Engineer: The target is cyclic pyranopterin monophosphate synthase, from Bilateria: MVDVSNKPGTVRTATASGRVLLGKKVFDLVKSNQMKKGDVLPTAQLAGICAAKQTSQLIPLCHPVALSKVDVTLTLVEETHEVGVNGYAKCTGQTGVEMEALTAVAVAALTVYDMCKAVSREIRITDIRLTSKTGGTRGDYQE

The starting design is a 65-residue minibinder: DDYEKKEYIEKYLSMIDFLIEAYKKYDDDDDDDDDDNYYNYLFSSKETILNIAIRLLESVIRLLQ

Structure prediction before any mutation:
């Protein structure tokens, strides 16, 4: 039995990031909104936002968390032909939201991959990591 | 080709319908201890909902061409 009733409920936040390496051909198609499946970035944004809510259903040992905010931002990086993915999660509660931010980033990245995979088999999702957290009893983290 | 476009359009329209409902039901004044509003959980603002919906609609328009 996991009982967290002894911990104070606090405002907790987390951010995460990840990278999707597209290569020039796919990058140019995403940038000019010419992928056959449609506009990649808002579709991936929506997918990541929705996935954060489902984190405890996907990650078996994570506790359910009542999220109060989720954001996902996708940014095209011209120099490296990649999509930078950033996720943010917030709740008030007794556990952190690190996994929710990470899940949002991971699913957004998978959605980018899915929508682009017909054009290239060399797409890589990499560097998914926690970038910050606040509100825990052990102090904040910032990379 | 035409079958694939129709299928993608239907999926986009389903996502847009979801976002329109979320926009209509989003409560900017929602109280922190009220869990009734599912859409305030999912989205940080009405503006985020609207921006996503607009871009998905533009995808539908492109697929119809």
């Amino acid at each position: 039995m996991v009982d967290v009733s002894n911990k104070p409920g606090t405002v907790r936040t987390a951010t995460a990031s990840g990278r999707v390496l597209l290569g020039k051909k796919v990058f140019d198609l995403v940038k000019s909104n010419q992928m056959k499946k449609g506009d990649v970035l808002p579709t991936a944004q929506l997918a990541g936002i929705c996935a954060a809510k489902q984190t405890s259903q996907l990650i078996p040992l994570c506790h359910p968390v009542a999220l109060s905010k989720v954001d996902v931002t996708l940014t095209l990086v011209e120099e490296t032909h990649e999509v930078g993915v950033n996720g943010y999660a917030k709740c008030t509660g007794q556990t952190g939201v690190e996994m929710e931010a990470l899940t949002a980033v991971a699913v957004a990245a998978l959605t980018v991959y899915d929508m682009c995979k017909a054009v290239s088999r060399e797409i890589r999702i990499t560097d998914i990591r926690l970038t910050s957290k606040t509100g825990g009893t052990r102090g904040d983290y910032q990379e | 080709d035409d079958y694939e476009k129709k299928e993608y359009i239907e999926k986009y329209l389903s996502m847009i319908d979801f976002l329109i409902e979320a926009y209509k039901k989003y409560d900017d004044d929602d109280d922190d201890d009220d869990d009734d509003n599912y859409y305030n959980y999912l989205f940080s603002s009405k503006e985020t909902i609207l921006n996503i919906a607009i871009r998905l609609l533009e995808s539908v328009i492109r697929l119809l061409q």

Where does it sit?

Analyst: Across a target helix bearing P42, T43, L46, I49 and K53, between a loop running from N33 to D39 and a strand bearing K69, V70 and D71. All structures and effects here come from a prediction model, and real binding may differ.

Engineer: We compare each mutant with the template, the best design so far. What do Y8E, M15R and L42I do to the binder?

Analyst: They are predicted to destabilize the complex severely, leaving no reliable pose. Y8 lies against target K37, M15 against target T43 and L46, and L42 against target K53. Putting charge beside greasy L46 may be costly, though any of the substitutions could contribute.

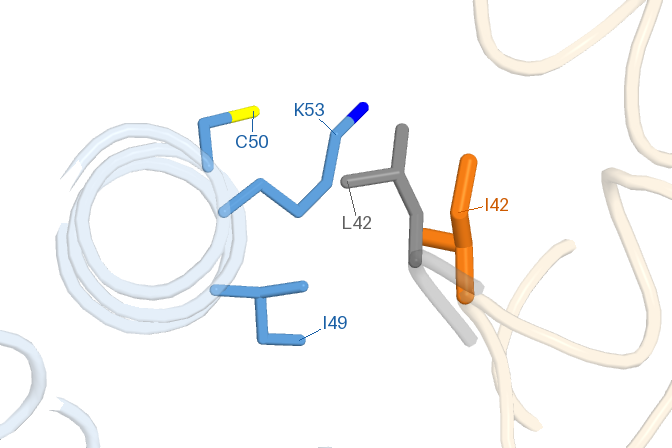
L42I near target I49, C50 and K53, with the old side chain gray, the new one orange and target residues blue. In every panel, a dashed line is a polar contact in that particular model; the text counts only contacts that most of the models share.

Engineer: What about L42F with S44Q?

Analyst: A large stabilization is predicted, making this the template. In helix 2, F42 reaches target I49 and V70 as well as K53, and forms a backbone hydrogen bond with V70. In the following loop, Q44 rests on target D71, giving up serine's hydrogen bond there, while binder F43 gains a backbone bond to target K69. Closer pairing with the strand may explain the gain.

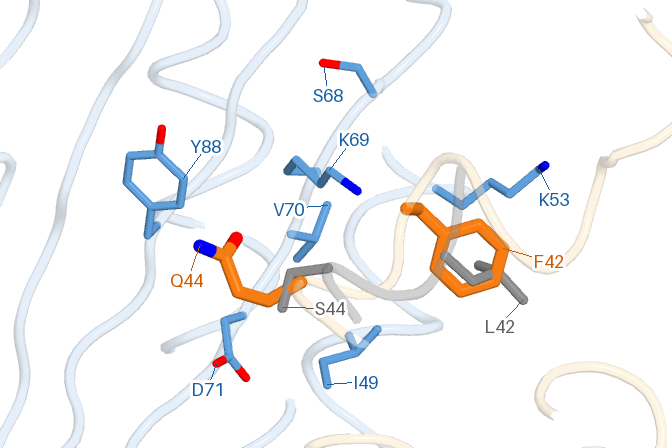
L42F and S44Q with target I49, K53, K69, V70 and D71.

Engineer: And K6E with Y41S?

Analyst: Predicted stability is about the same, so the template stays. Binder position 6 has no lasting target contact either way. S41, in helix 2, trades tyrosine's backbone bond with target K69 for a hydrogen bond to target K53. Binder N40 picks up K69, but F42 loses its bond with target V70, so the changes may cancel.

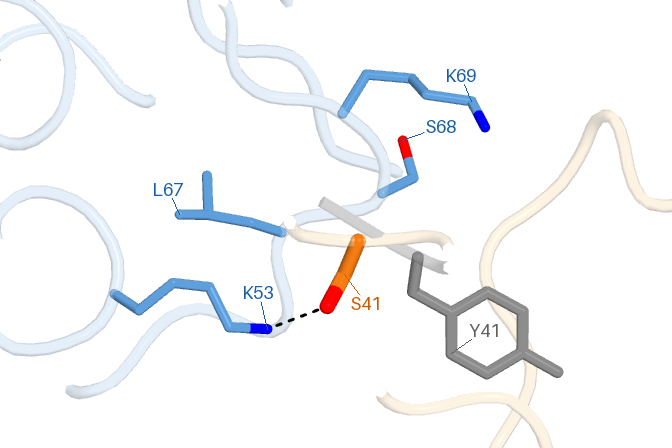
Y41S with target K53, S68 and K69.

Engineer: How do M15F and L56F fare?

Analyst: The pair is predicted to destabilize the complex greatly, and its placement becomes uncertain. M15 in helix 1 meets target L46, while L56 in helix 3 covers target P42 and T43. Rigid rings keep the hydrophobic character but may be too bulky here.

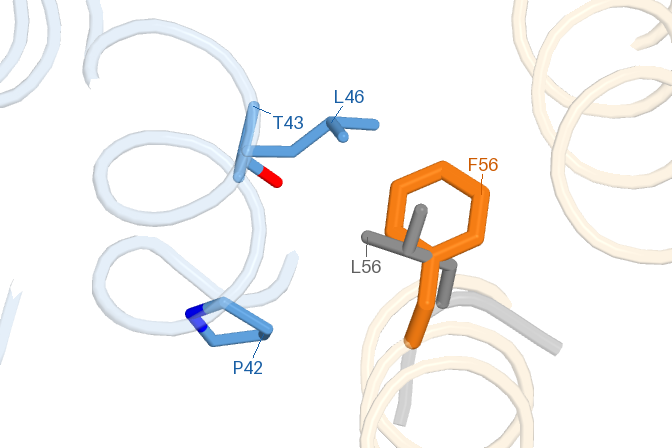
L56F laid onto the template's pose, with target P42, T43 and L46.

Engineer: Suppose we take Y12E, F43D and R62Q.

Analyst: Strong destabilization is expected, with no dependable pose. Y12 hydrogen-bonds to target T43 and the K37 backbone, F43 covers target L46 and I49, and R62 bonds to the target's M35 backbone. Replacing rings with acids probably sacrifices packing, especially where aspartate would face a hydrophobic patch.

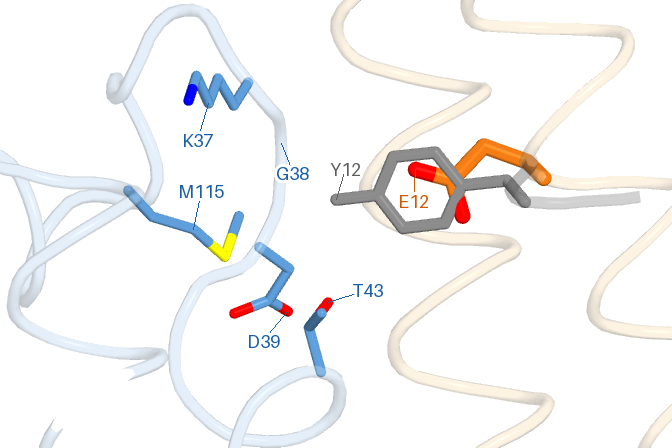
Y12E laid onto the template's pose, with target K37, D39 and T43.

Engineer: What happens with F42Y and Q44R?

Analyst: Predicted stability barely moves, and neither is kept. Y42 still touches target I49 and K53 and retains the backbone bond with V70, though it no longer packs there. R44 stays on target D71 and reaches target Y88, but forms no salt bridge.

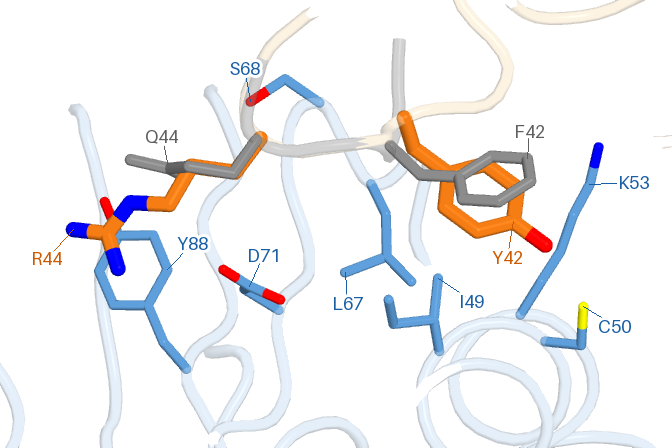
F42Y and Q44R with target I49, K53, D71 and Y88.

Engineer: And R55V with S59H, in helix 3?

Analyst: These are predicted to destabilize the complex sharply, and no clear pose emerges. R55 forms a salt bridge with target D39 and lies on target P42, while S59 bonds to the D39 backbone. Valine cannot supply the charge, and histidine may crowd a space suited to serine.

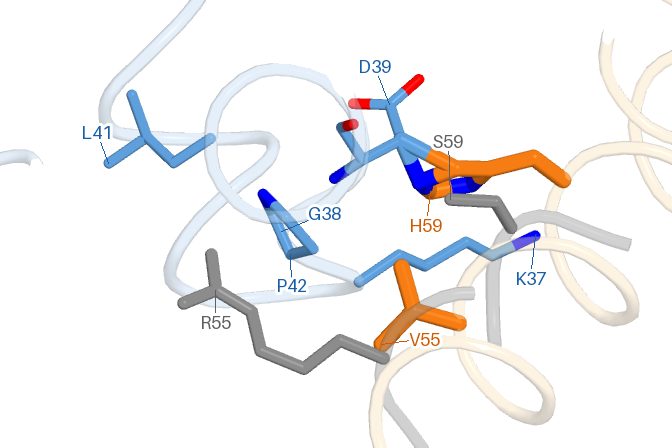
R55V and S59H with target G38, D39 and P42.

Engineer: Consider Y8I, L19F and R62I.

Analyst: The model predicts heavy destabilization and cannot place the binder reliably. Y8 lies on target K37, and L19 on target L46. Isoleucine's side chain cannot reproduce the hydrogen bond from R62 to the target's M35 backbone, but lost packing or crowding in helix 1 could matter as much.

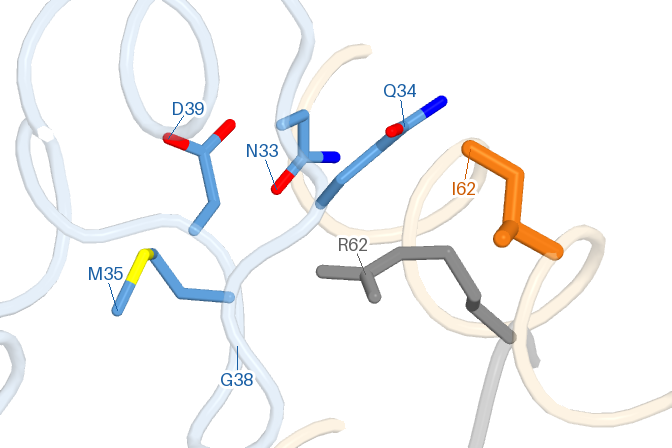
R62I with target N33, M35 and G38.

Engineer: What if Y41S comes with T48Q?

Analyst: That is predicted to stabilize the complex, and both enter the template. T48 in helix 3 only grazes target Q45 and D71, whereas the longer glutamine hydrogen-bonds to D71. S41 bonds to target K53 and takes over the V70 backbone pairing from binder F42, and Q44 also bonds to that backbone. Since Y41S made little difference alongside K6E, Q48 plausibly helps, though it never appears alone.

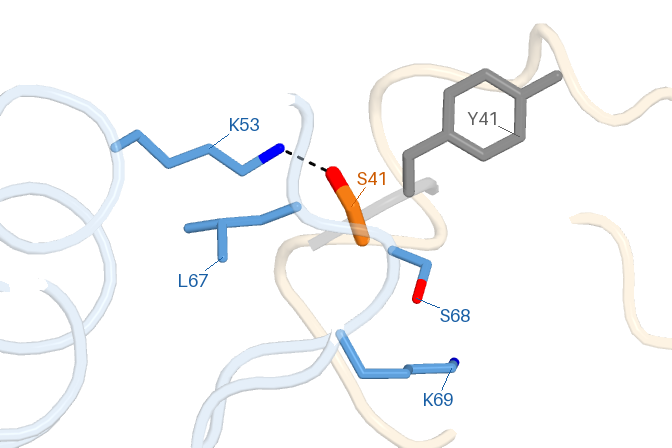
Y41S with target K53, L67, S68 and K69.

Engineer: How about S14P, F42L and E58K?

Analyst: Together they are predicted to stabilize the complex, so all are carried forward. L42 keeps target I49 and K53 but leaves C50, which binder F18 now contacts, and binder Y38 settles against K53. Binder positions 14 and 58 make no persistent target contact, and proline usually strains a helix, so the contacts don't readily explain the gain. Evidently position 42 need not be aromatic.

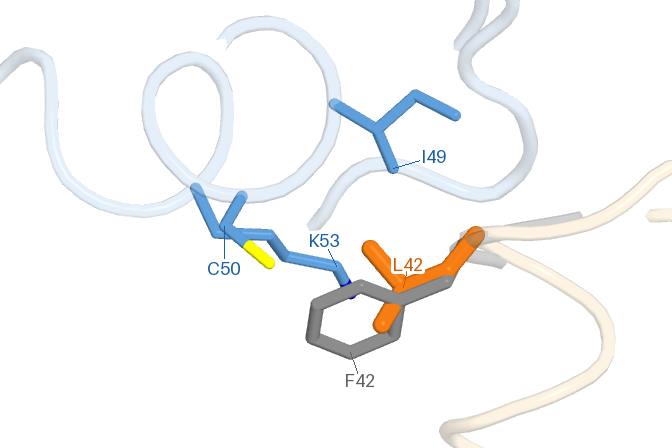
F42L with target I49, C50 and K53.

Engineer: What do L19Y and L63Y give?

Analyst: A steep predicted loss of stability, without a trustworthy pose. L19 sits against target L46, while L63 in helix 3 just brushes target K36. Tyrosine may be too large or polar beside L46, but its effect at position 63 is unresolved.

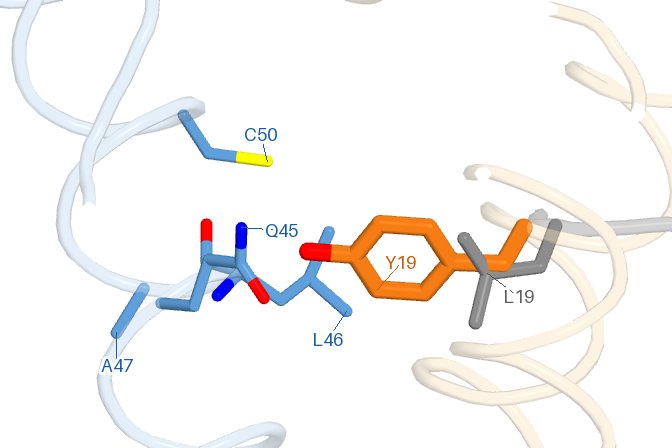
L19Y laid onto the template's pose, with target Q45, L46 and C50.

Engineer: And E4D with N40W?

Analyst: This mutant is predicted to destabilize the complex. E4 in helix 1 has a salt bridge with target K36 that the shorter aspartate doesn't make. W40 loses asparagine's backbone bond to target K69. Binder S41 takes that over but releases target K53, and binder F18 leaves target L46, so the cost may be spread around.

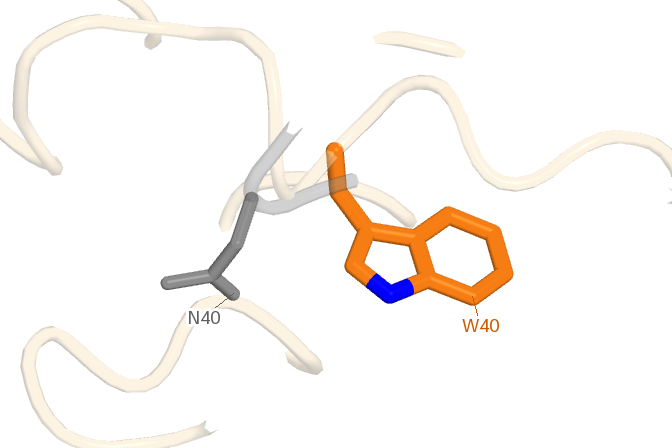
N40W with the template laid onto the new pose, and no target residue close enough to draw.

Engineer: Take Q44N, I52F and L63R.

Analyst: They are predicted to destabilize the complex substantially. N44 bonds to target K69 and D71 instead of the V70 backbone. F52, in helix 3, spreads from target Q45 onto P42 and I49, and R63 bonds to target N33 and M35. However, binder F18 loses target L46, F43 loses target I49, and Q48 loses target D71. The new contacts may displace more useful ones.

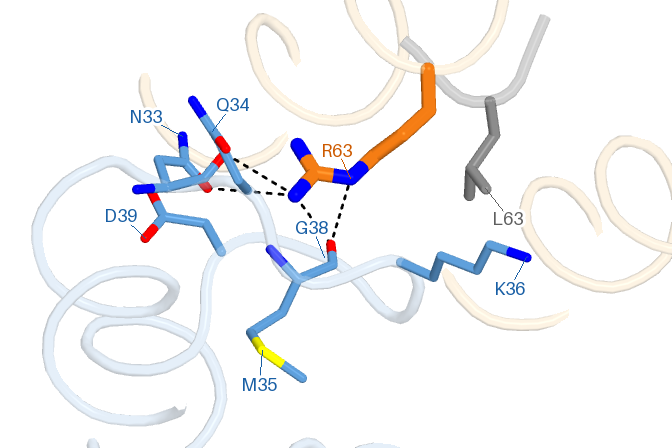
L63R with target N33, M35, K36 and G38.

Engineer: What about E4V and Y8W?

Analyst: The prediction is essentially unchanged, and the template stands. V4 gives up the salt bridge with target K36, while W8 lies against both target K36 and K37. The broader ring may compensate by covering the lysines' hydrocarbon stems, or the bridge may matter little.

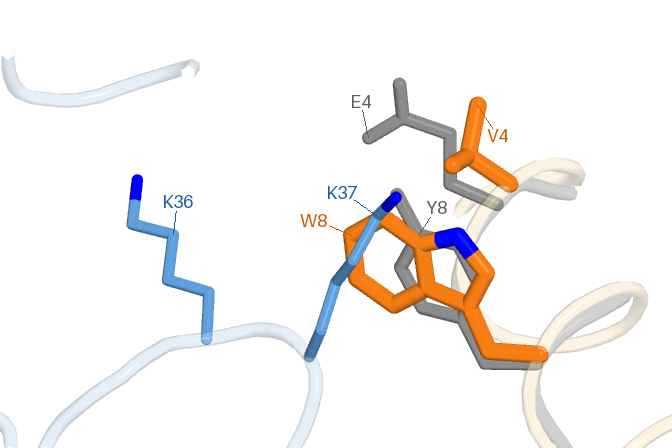
E4V and Y8W with target K36 and K37.

Engineer: And M15T, L19F and Y38M?

Analyst: Severe destabilization is predicted, with no settled binding position. M15 and L19 both meet target L46, and Y38 in helix 2 lies along target K53. Threonine may fall short where phenylalanine crowds. Every mutant altering binder position 15 or 19 fares poorly, though always with other substitutions present.

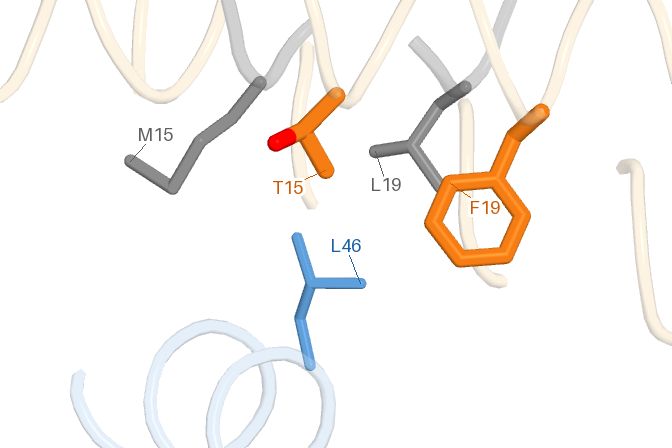
M15T and L19F with target L46.

Engineer: What do F43Q, Q48H and R55Y do?

Analyst: They are predicted to destabilize the complex drastically, leaving the pose in doubt. Glutamine replaces the ring covering target L46 and I49, histidine may miss Q48's bond to target D71, and tyrosine cannot form R55's salt bridge with target D39. Their separate costs are unknown.

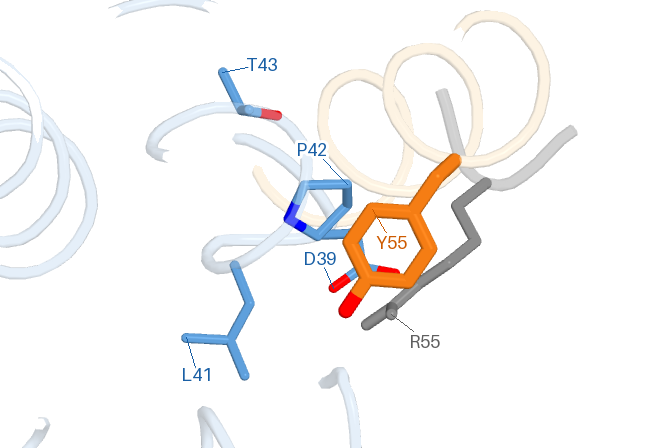
R55Y laid onto the template's pose, with target D39, P42 and T43.

Engineer: Which design comes out best overall?

Analyst: The one carrying S14P, Y41S, S44Q, T48Q and E58K, with leucine restored at position 42: DDYEKKEYIEKYLPMIDFLIEAYKKYDDDDDDDDDDNYYNSLFQSKEQILNIAIRLLKSVIRLLQ

Its complex is predicted to be far more stable than the starting one, with a confidently modelled interface.

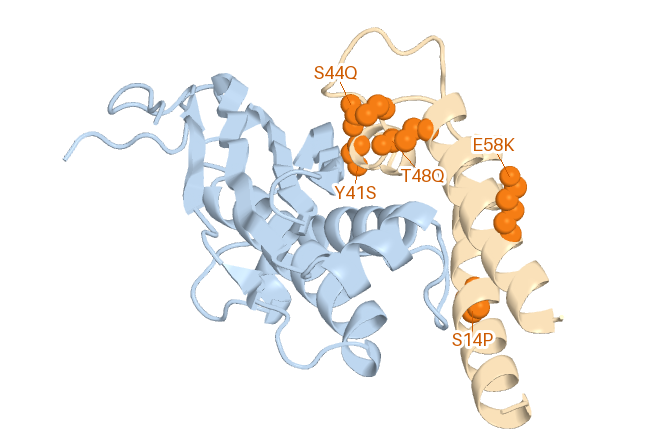
The final complex, target pale blue and binder pale orange, with side chains that differ from the start as orange spheres.

Engineer: So what does this target want from a binder?

Analyst: The predictions favor a snug hydrophobic center: binder M15, F18, L19 and F43 around target L46, leucine or an aromatic at position 42 against target I49 and K53, and L56 over target P42 and T43. Along the target's K69 to D71 strand, they favor backbone pairing from binder positions 40 to 43, supported by small, polar S41 and by glutamines at 44 and 48. At the target loop, they favor aromatics at binder positions 8 and 12 against K37, R55 and S59 at D39, and R62 bonding to the N33 and M35 backbone.

They disfavor charged or polar replacements in the center, larger rings at binder positions 15, 19, 52 and 56, and removing the arginines at 55 and 62, although each of these warnings rests on combined substitutions.